# Fitting a helical minibinder to a DUF2188 domain

The site on this target, a DUF2188 domain-containing protein from Cyanobacteriota, posed a problem of mixed chemistry. Tryptophans and small nonpolar residues lay among charged and hydroxyl side chains, across strands, loops and a helical stretch. A binder had to cover the greasy parts without leaving the polar groups short of partners or water. Every effect on binding described here, like every structure, was predicted by computation and not measured.

Target sequence: MTFRIKTHDAWGSTPVGDFPSLEAARQAFSSICQDPWYQQDGTVKGIELVEVQANGQSQRLDWHASA

Starting minibinder, 89 residues: SKSKREVFEEASRIAIEELRKVGGNNISEKELREILYEVIIENILSEKDFKKAFAEAAEMLMKAIPDPSLVFRLTSIIFKARDSYLASQ

This is the structural model for those sequences.
């Protein structure tokens, strides 16, 4: 099982990182939400943190909507 | 109007500038430029082809770049390149 961060836009979702632990993923998620590139991007709808299980199923653990 | 070449060159310049800011990446400037060429020059016209090429590029970048903010920035540059091209037609 892994934790993945994805961005969402008008065309769908895009993976930007995989993490072996939830703690590492939550730190990275927070860091991206504070990144000026993200805050000022204008084209991204938001950032999603998901848990990806071995069977390929995923569950959303967190969501940040762009301003 | 912008040509595919103009959009590709601008996206490459910006992407390479961002890559240079962050060390520890398993991708060269040449390899990054090649990824951008494939997505932008080869696939920009067809939505289906672009989505497929873009998804493959994003996976390659995520595997080569440990910093997810840099991966986000690079994929954003690619997306904005296509938007700019289409808007200029």
């Amino acid at each position: 099982m892994t934790f993945r961060i994805k961005t969402h836009d008008a065309w769908g979702s895009t993976p930007v990182g995989d993490f072996p632990s939830l703690e590492a993923a939550r730190q990275a998620f927070s860091s991206i939400c504070q990144d000026p590139w993200y805050q000022q991007d204008g084209t991204v709808k938001g950032i999603e943190l998901v848990e990806v299980q071995a069977n390929g199923q995923s569950q959303r653990l967190d969501w940040h909507a762009s301003a | 109007s912008k040509s595919k070449r103009e959009v590709f060159e601008e996206a490459s310049r910006i992407a390479i500038e961002e890559l240079r800011k962050v060390g520890g990446n398993n991708i060269s400037e040449k390899e990054l430029r090649e990824i951008l060429y494939e997505v932008i020059i080869e696939n920009i016209l067809s939505e289906k082809d672009f989505k497929k090429a873009f998804a493959e590029a994003a996976e390659m970048l995520m595997k080569a770049i440990p910093d997810p903010s840099l991966v986000f920035r690079l994929t954003s540059i690619i997306f904005k390149a296509r938007d700019s091209y289409l808007a200029s037609q």

The binder presented mainly helices 3 and 4 to the site. Each round made replacements in the current lead, the best design up to that point.

## Round 1: V71L and F72G

Both replacements fell in binder helix 4, where V71 touched target V16 and F72 sat among target T7, W37, Y38, D41 and V44. The calculation disfavored the pair. The variant could not be placed reliably on the target. Glycine probably emptied the ring's pocket and loosened the helix, though leucine may have contributed.

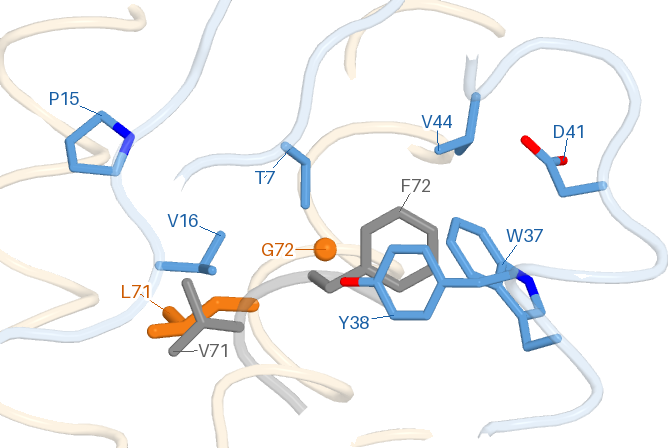
F72G and V71L near target V16, W37 and Y38, with old side chains gray, new ones orange and target residues blue. Each close-up shows one of several predicted models, with close polar atoms joined by dashes; some don't hold up in repeat predictions, and the text doesn't count them.

## Round 2: P68A

Binder P68, at the start of helix 4, rested against target V16, F19 and I32. With alanine there, the modelled interface improved greatly, and this variant became the current lead. A68 kept only the contact with target V16, so added packing at this position was not the explanation. Perhaps the smaller residue let the helix seat more comfortably.

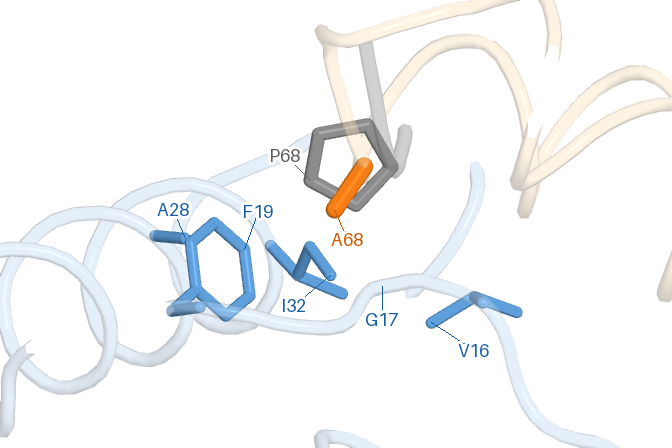
P68A beside target V16, F19 and I32.

## Round 3: A68E and K80T

Binder A68 touched target V16, while K80, farther along helix 4, formed a salt bridge and a backbone hydrogen bond with target D41. The variant was far less likely to bind, by the model. It docked differently, with E68 pairing with target R4 and T80 grazing target F19. Charge at a nonpolar patch and loss of the lysine could each have undermined the earlier arrangement.

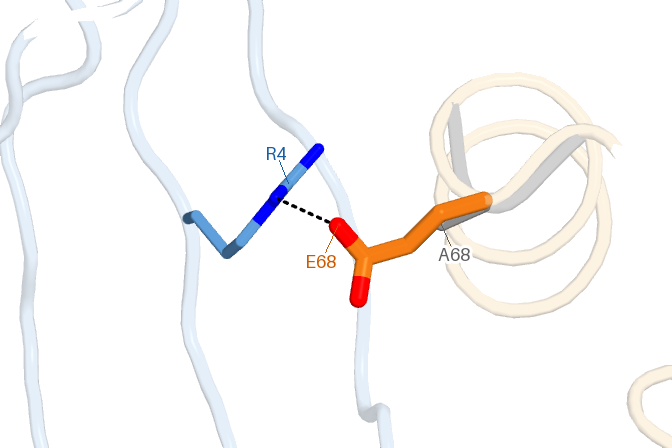
A68E and target R4, with the old binder laid onto the new pose.

## Round 4: E18S and A68T

Binder E18, in helix 1, lay against target W37, and A68 against target V16. The modelled interface deteriorated. S18 made no lasting contact, T68 reached target V16, F19 and I32 much as proline had, and binder E59 lost its salt bridge to target R4. Renewed bulk at 68 was a plausible cost, but could not be separated from shortening residue 18.

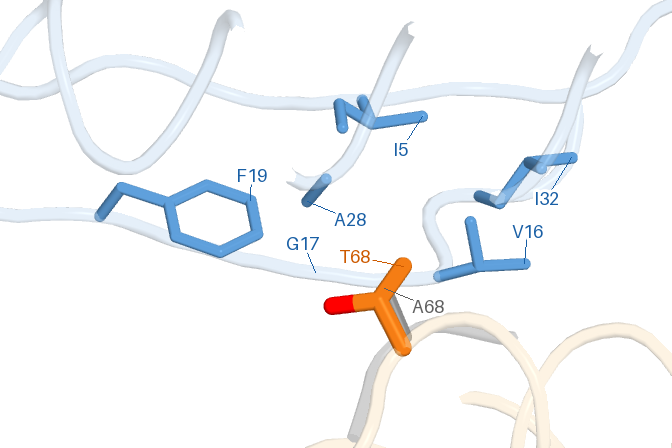
A68T among target V16, F19, A28 and I32.

## Round 5: E18I and R73W

Binder E18 and R73 both touched target W37, and the arginine, in helix 4, also paired with target D35. These replacements were strongly disfavored by the calculation. Both new residues still met target W37, and W73 hydrogen-bonded to target D35, but a neutral indole was probably a poor substitute for a complementary charge.

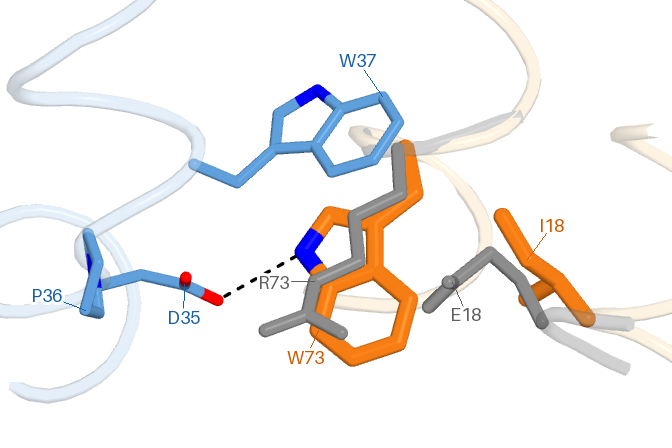
R73W and E18I around target D35, P36 and W37.

## Round 6: E18I

Here only binder E18, next to target W37, was replaced. The modelled interface deteriorated, though less than in round 5, implying that R73W had carried its own cost. I18 still touched target W37, so the contacts did not explain the loss. Glutamate's charge may have suited its surroundings better.

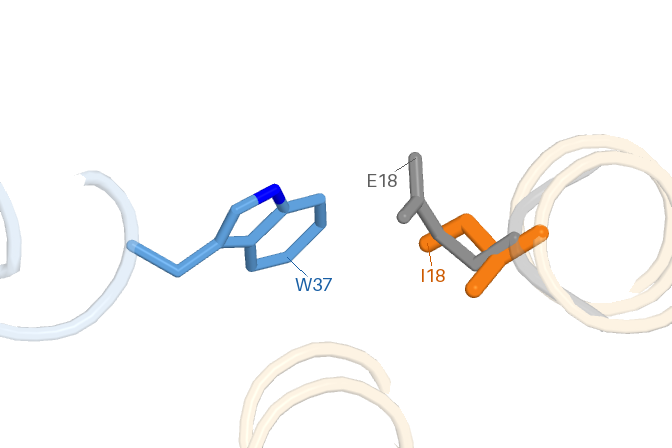
E18I next to target W37.

## Round 7: F54H and M62L

In binder helix 3, F54 touched target W11 and T14, and M62 stretched along the target strand from P15 to D18. The calculation favored this pair, and both joined A68 in the current lead. H54 kept target W11, L62 covered target P15 and V16, and binder A58 and E59 now reached target P15. The helix may have fitted the strand better, although neither replacement could be credited alone.

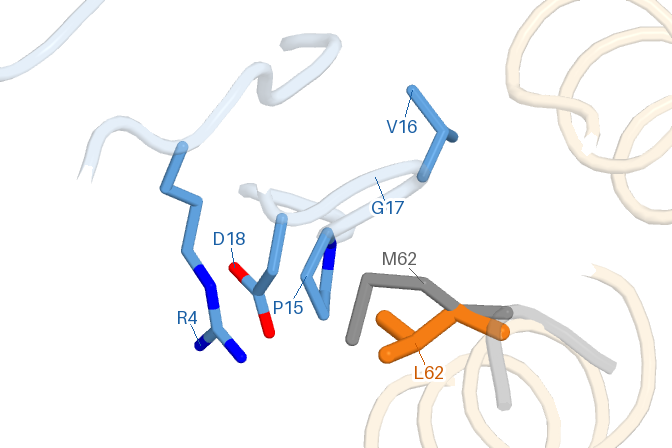
M62L along target P15, V16, G17 and D18.

## Round 8: L62A and A68S

Binder L62 covered target P15 and V16, and A68 now leaned on target F19. By the model, the variant was less likely to bind. Both new side chains merely skimmed the surface, and binder E59 lost its pairing with target R4. Thinner nonpolar cover over the strand seemed the likely cause.

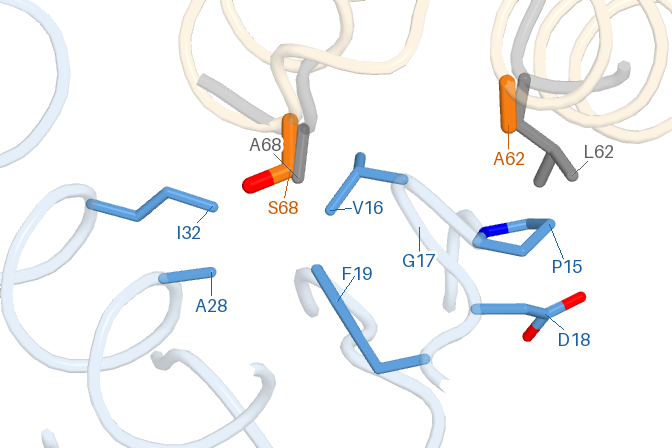
A68S and L62A near target P15, V16, F19 and I32.

## Round 9: V71E and I77L

On binder helix 4, V71 met target V16 and I77 met target W37. The modelled interface deteriorated. E71 stayed against target V16, whereas L77 scarcely reached the tryptophan. A carboxylate is costly to strip of water beside a valine, and leucine branches differently from isoleucine, so either could have been responsible.

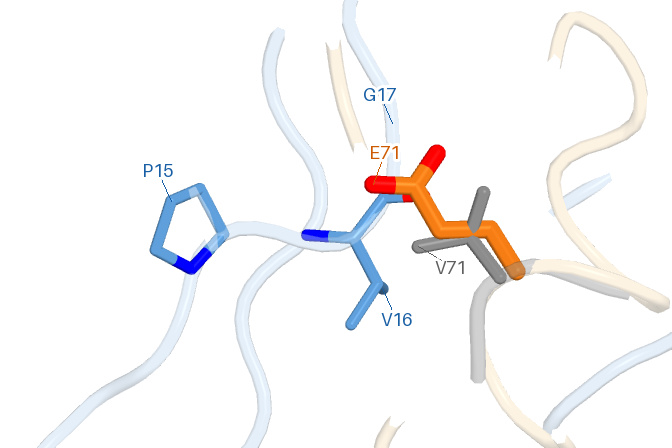
V71E beside target P15, V16 and G17.

## Round 10: F50L and R73M

Binder F50, in helix 3, lay against target W11, while R73 engaged target D35 and W37. The calculation disfavored the combination heavily. No dependable binding arrangement emerged. Losing an aromatic contact and a salt bridge together presumably unsettled separate parts of the interface.

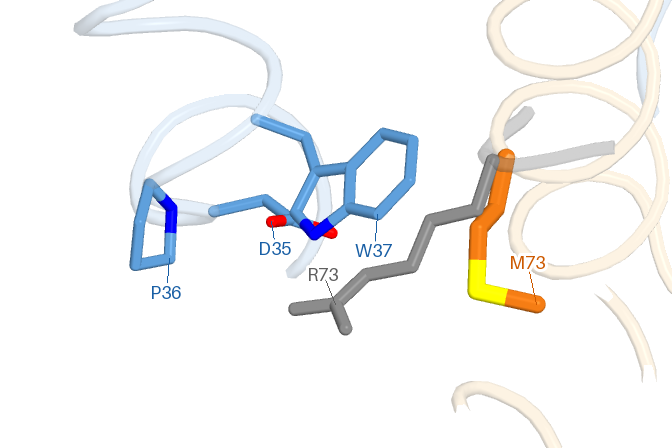
R73M near target D35 and W37, with the variant laid onto the earlier design's pose.

## Round 11: I77M

Binder I77 rested on target W37. This single replacement left the design far less likely to bind, by the model. Its position on the target became uncertain. Since methionine is also nonpolar, shape probably mattered: the stiff, beta-branched isoleucine may have supported the indole in a way that methionine, and perhaps leucine earlier, could not.

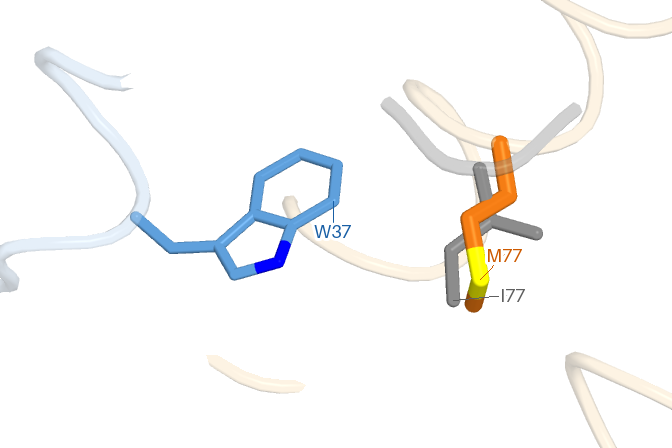
I77M beside target W37.

## Round 12: A58I and L62R

Binder A58 and L62 shared target P15, with the leucine also touching target V16. The modelled interface deteriorated sharply. I58 met target T14, and R62 paired with target D18 but came close to target R4, which lost its bridge to binder E59. Repulsion between the arginines, or crowding at 58, may have outweighed the new salt bridge.

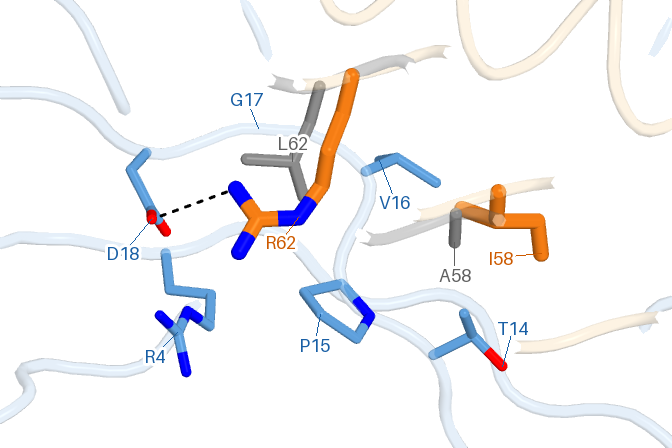
L62R and A58I with target R4, T14, P15 and D18.

## Round 13: L62V and V71L

Binder L62 and V71 approached target V16 from different helices, and L62 also covered target P15. Swapping their side chains was strongly disfavored by the calculation. L71 kept its contact, but V62 only brushed target P15, and binder T75 left target T14. Bulk added on one helix apparently could not make up for reach lost on the other.

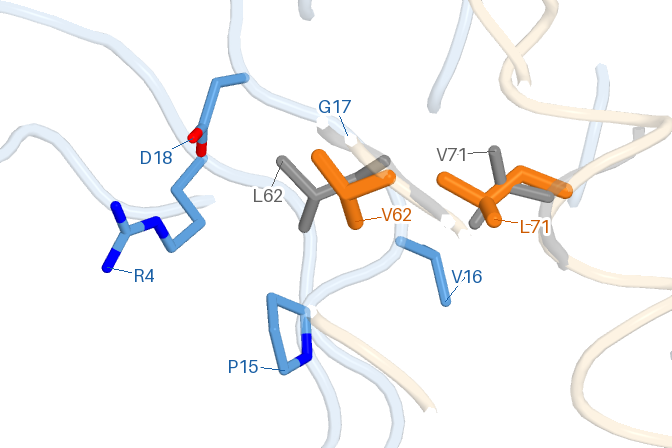
L62V and V71L around target P15 and V16.

## Round 14: G23P and S76L

Binder G23 sat in a loop with no persistent target contact, and S76, in helix 4, touched target W37. The variant was more likely to bind, by the model, and became the current lead. L76 spanned target W37 and T43, while P23 stayed off the interface. Leucine may have filled spare space and proline may have stiffened the loop, but neither was tested alone.

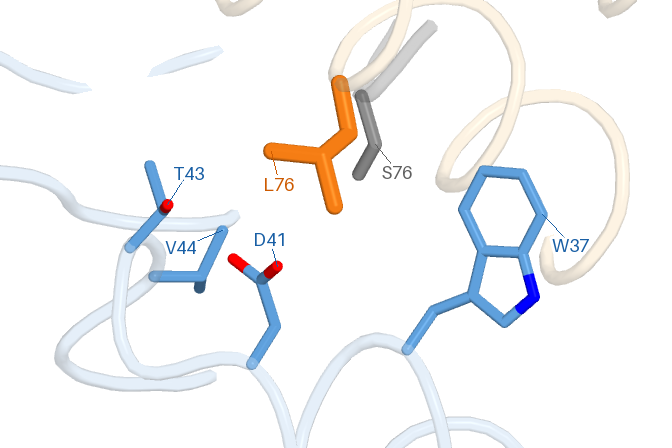
S76L among target W37, D41, T43 and V44.

## Round 15: E18D and R73M

Binder E18 and R73 still flanked target W37, with the arginine bridging to target D35. The modelled interface deteriorated severely. Binder D18 gained a hydrogen bond to target W37 and M73 lay against that ring, but the salt bridge was gone. Its loss was the likeliest cause, consistent with rounds 5 and 10, although R73 had changed in company each time.

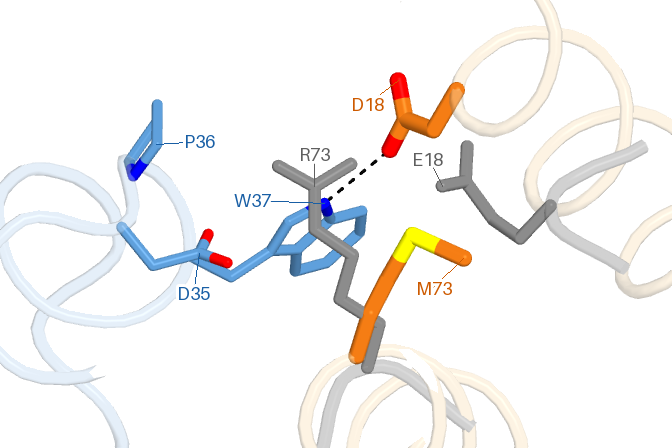
R73M and E18D near target D35, P36 and W37.

## Round 16: F50N

Binder F50 set its ring against target W11. Asparagine was disfavored by the calculation. N50 still reached the tryptophan, but binder K51 no longer did, and H54 lost target T14. A small amide probably offered the indole a poorer surface than a phenyl ring.

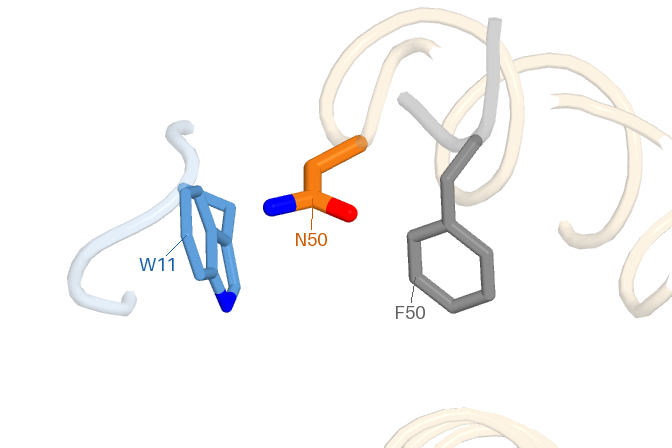
F50N beside target W11.

## Round 17: F79Q

Binder F79, late in helix 4, touched target W11 and T43. With glutamine, the design was about as likely to bind, by the model, and the current lead stood. Q79 made only glancing contact with target D9 and W11, suggesting that the phenyl ring had contributed little.

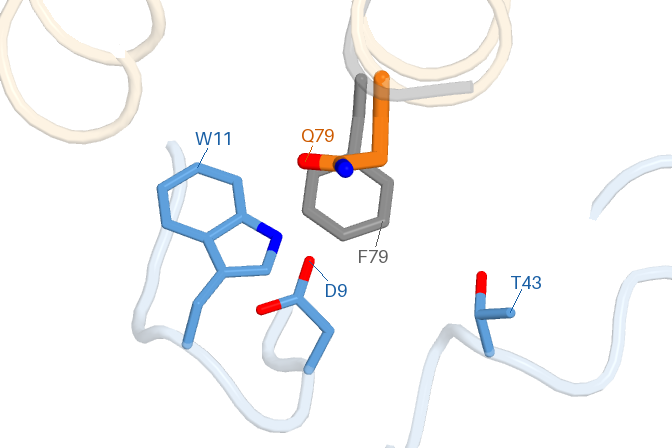
F79Q near target D9, W11 and T43.

## Round 18: R73E and K80R

Binder R73 paired with target D35, while K80 paired with target D41 and hydrogen-bonded to target T43. By the model, binding became far less likely. No trustworthy complex was obtained. Glutamate facing an aspartate was the obvious suspect, since K80R preserved its charge, but arginine's different shape could also have mattered.

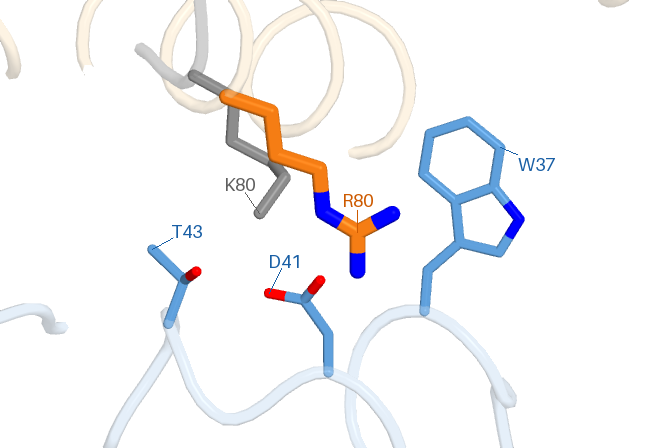
K80R near target W37, D41 and T43, with the variant laid onto the earlier design's pose.

## Round 19: L76F

Binder L76 lay across target W37 and T43. The modelled interface was of essentially unchanged quality, so leucine stayed. F76 additionally reached target D41 and V44. There seemed to be room for a ring, but little to gain from the wider contact.

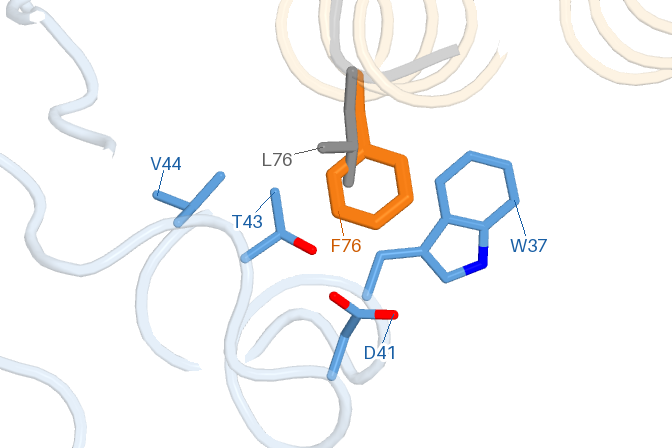
L76F among target W37, D41, T43 and V44.

## The final design and what the target wants

The best design came from round 14 and carried G23P, F54H, M62L, P68A and S76L. The calculation favored it greatly over the start and predicted its interface with confidence.

Final sequence: SKSKREVFEEASRIAIEELRKVPGNNISEKELREILYEVIIENILSEKDFKKAHAEAAEMLLKAIPDASLVFRLTLIIFKARDSYLASQ

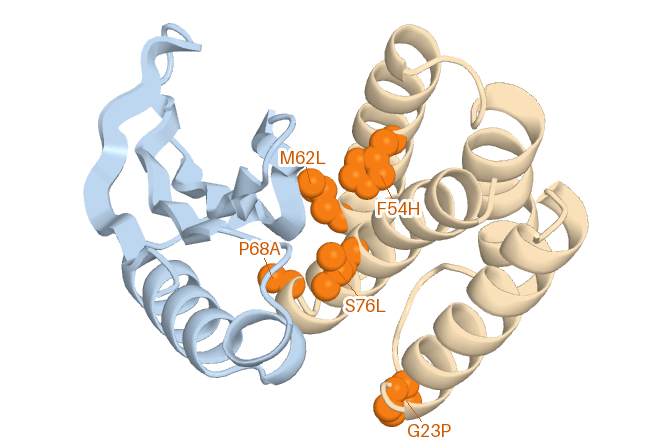
The final complex, with the target pale blue, the binder pale orange and side chains that differ from the start as orange spheres.

The predictions favored a nonpolar face on binder helix 4, with F72 set among target V16, I32, W37, Y38 and V44, V71 on target V16, and isoleucine at 77 against target W37. Position 68 did best as alanine, while 76 accepted leucine or phenylalanine and 79 tolerated glutamine. Alongside this face, the favored designs kept binder R73 and K80 opposite target D35 and D41. The evidence for positions 71, 72, 73 and 80 came only from paired replacements.

Elsewhere, the predictions favored an aromatic binder residue 50 against target W11, leucine at 62 over target P15 and V16, binder E59 paired with target R4, and glutamate at binder position 18 beside target W37. Disfavored designs removed or reversed the positive charges on helix 4, put acids against the patch around target V16, brought positive charge near target R4, or shortened the side chains covering the strand. Matching shape and charge generally counted for more in the model than touching additional residues.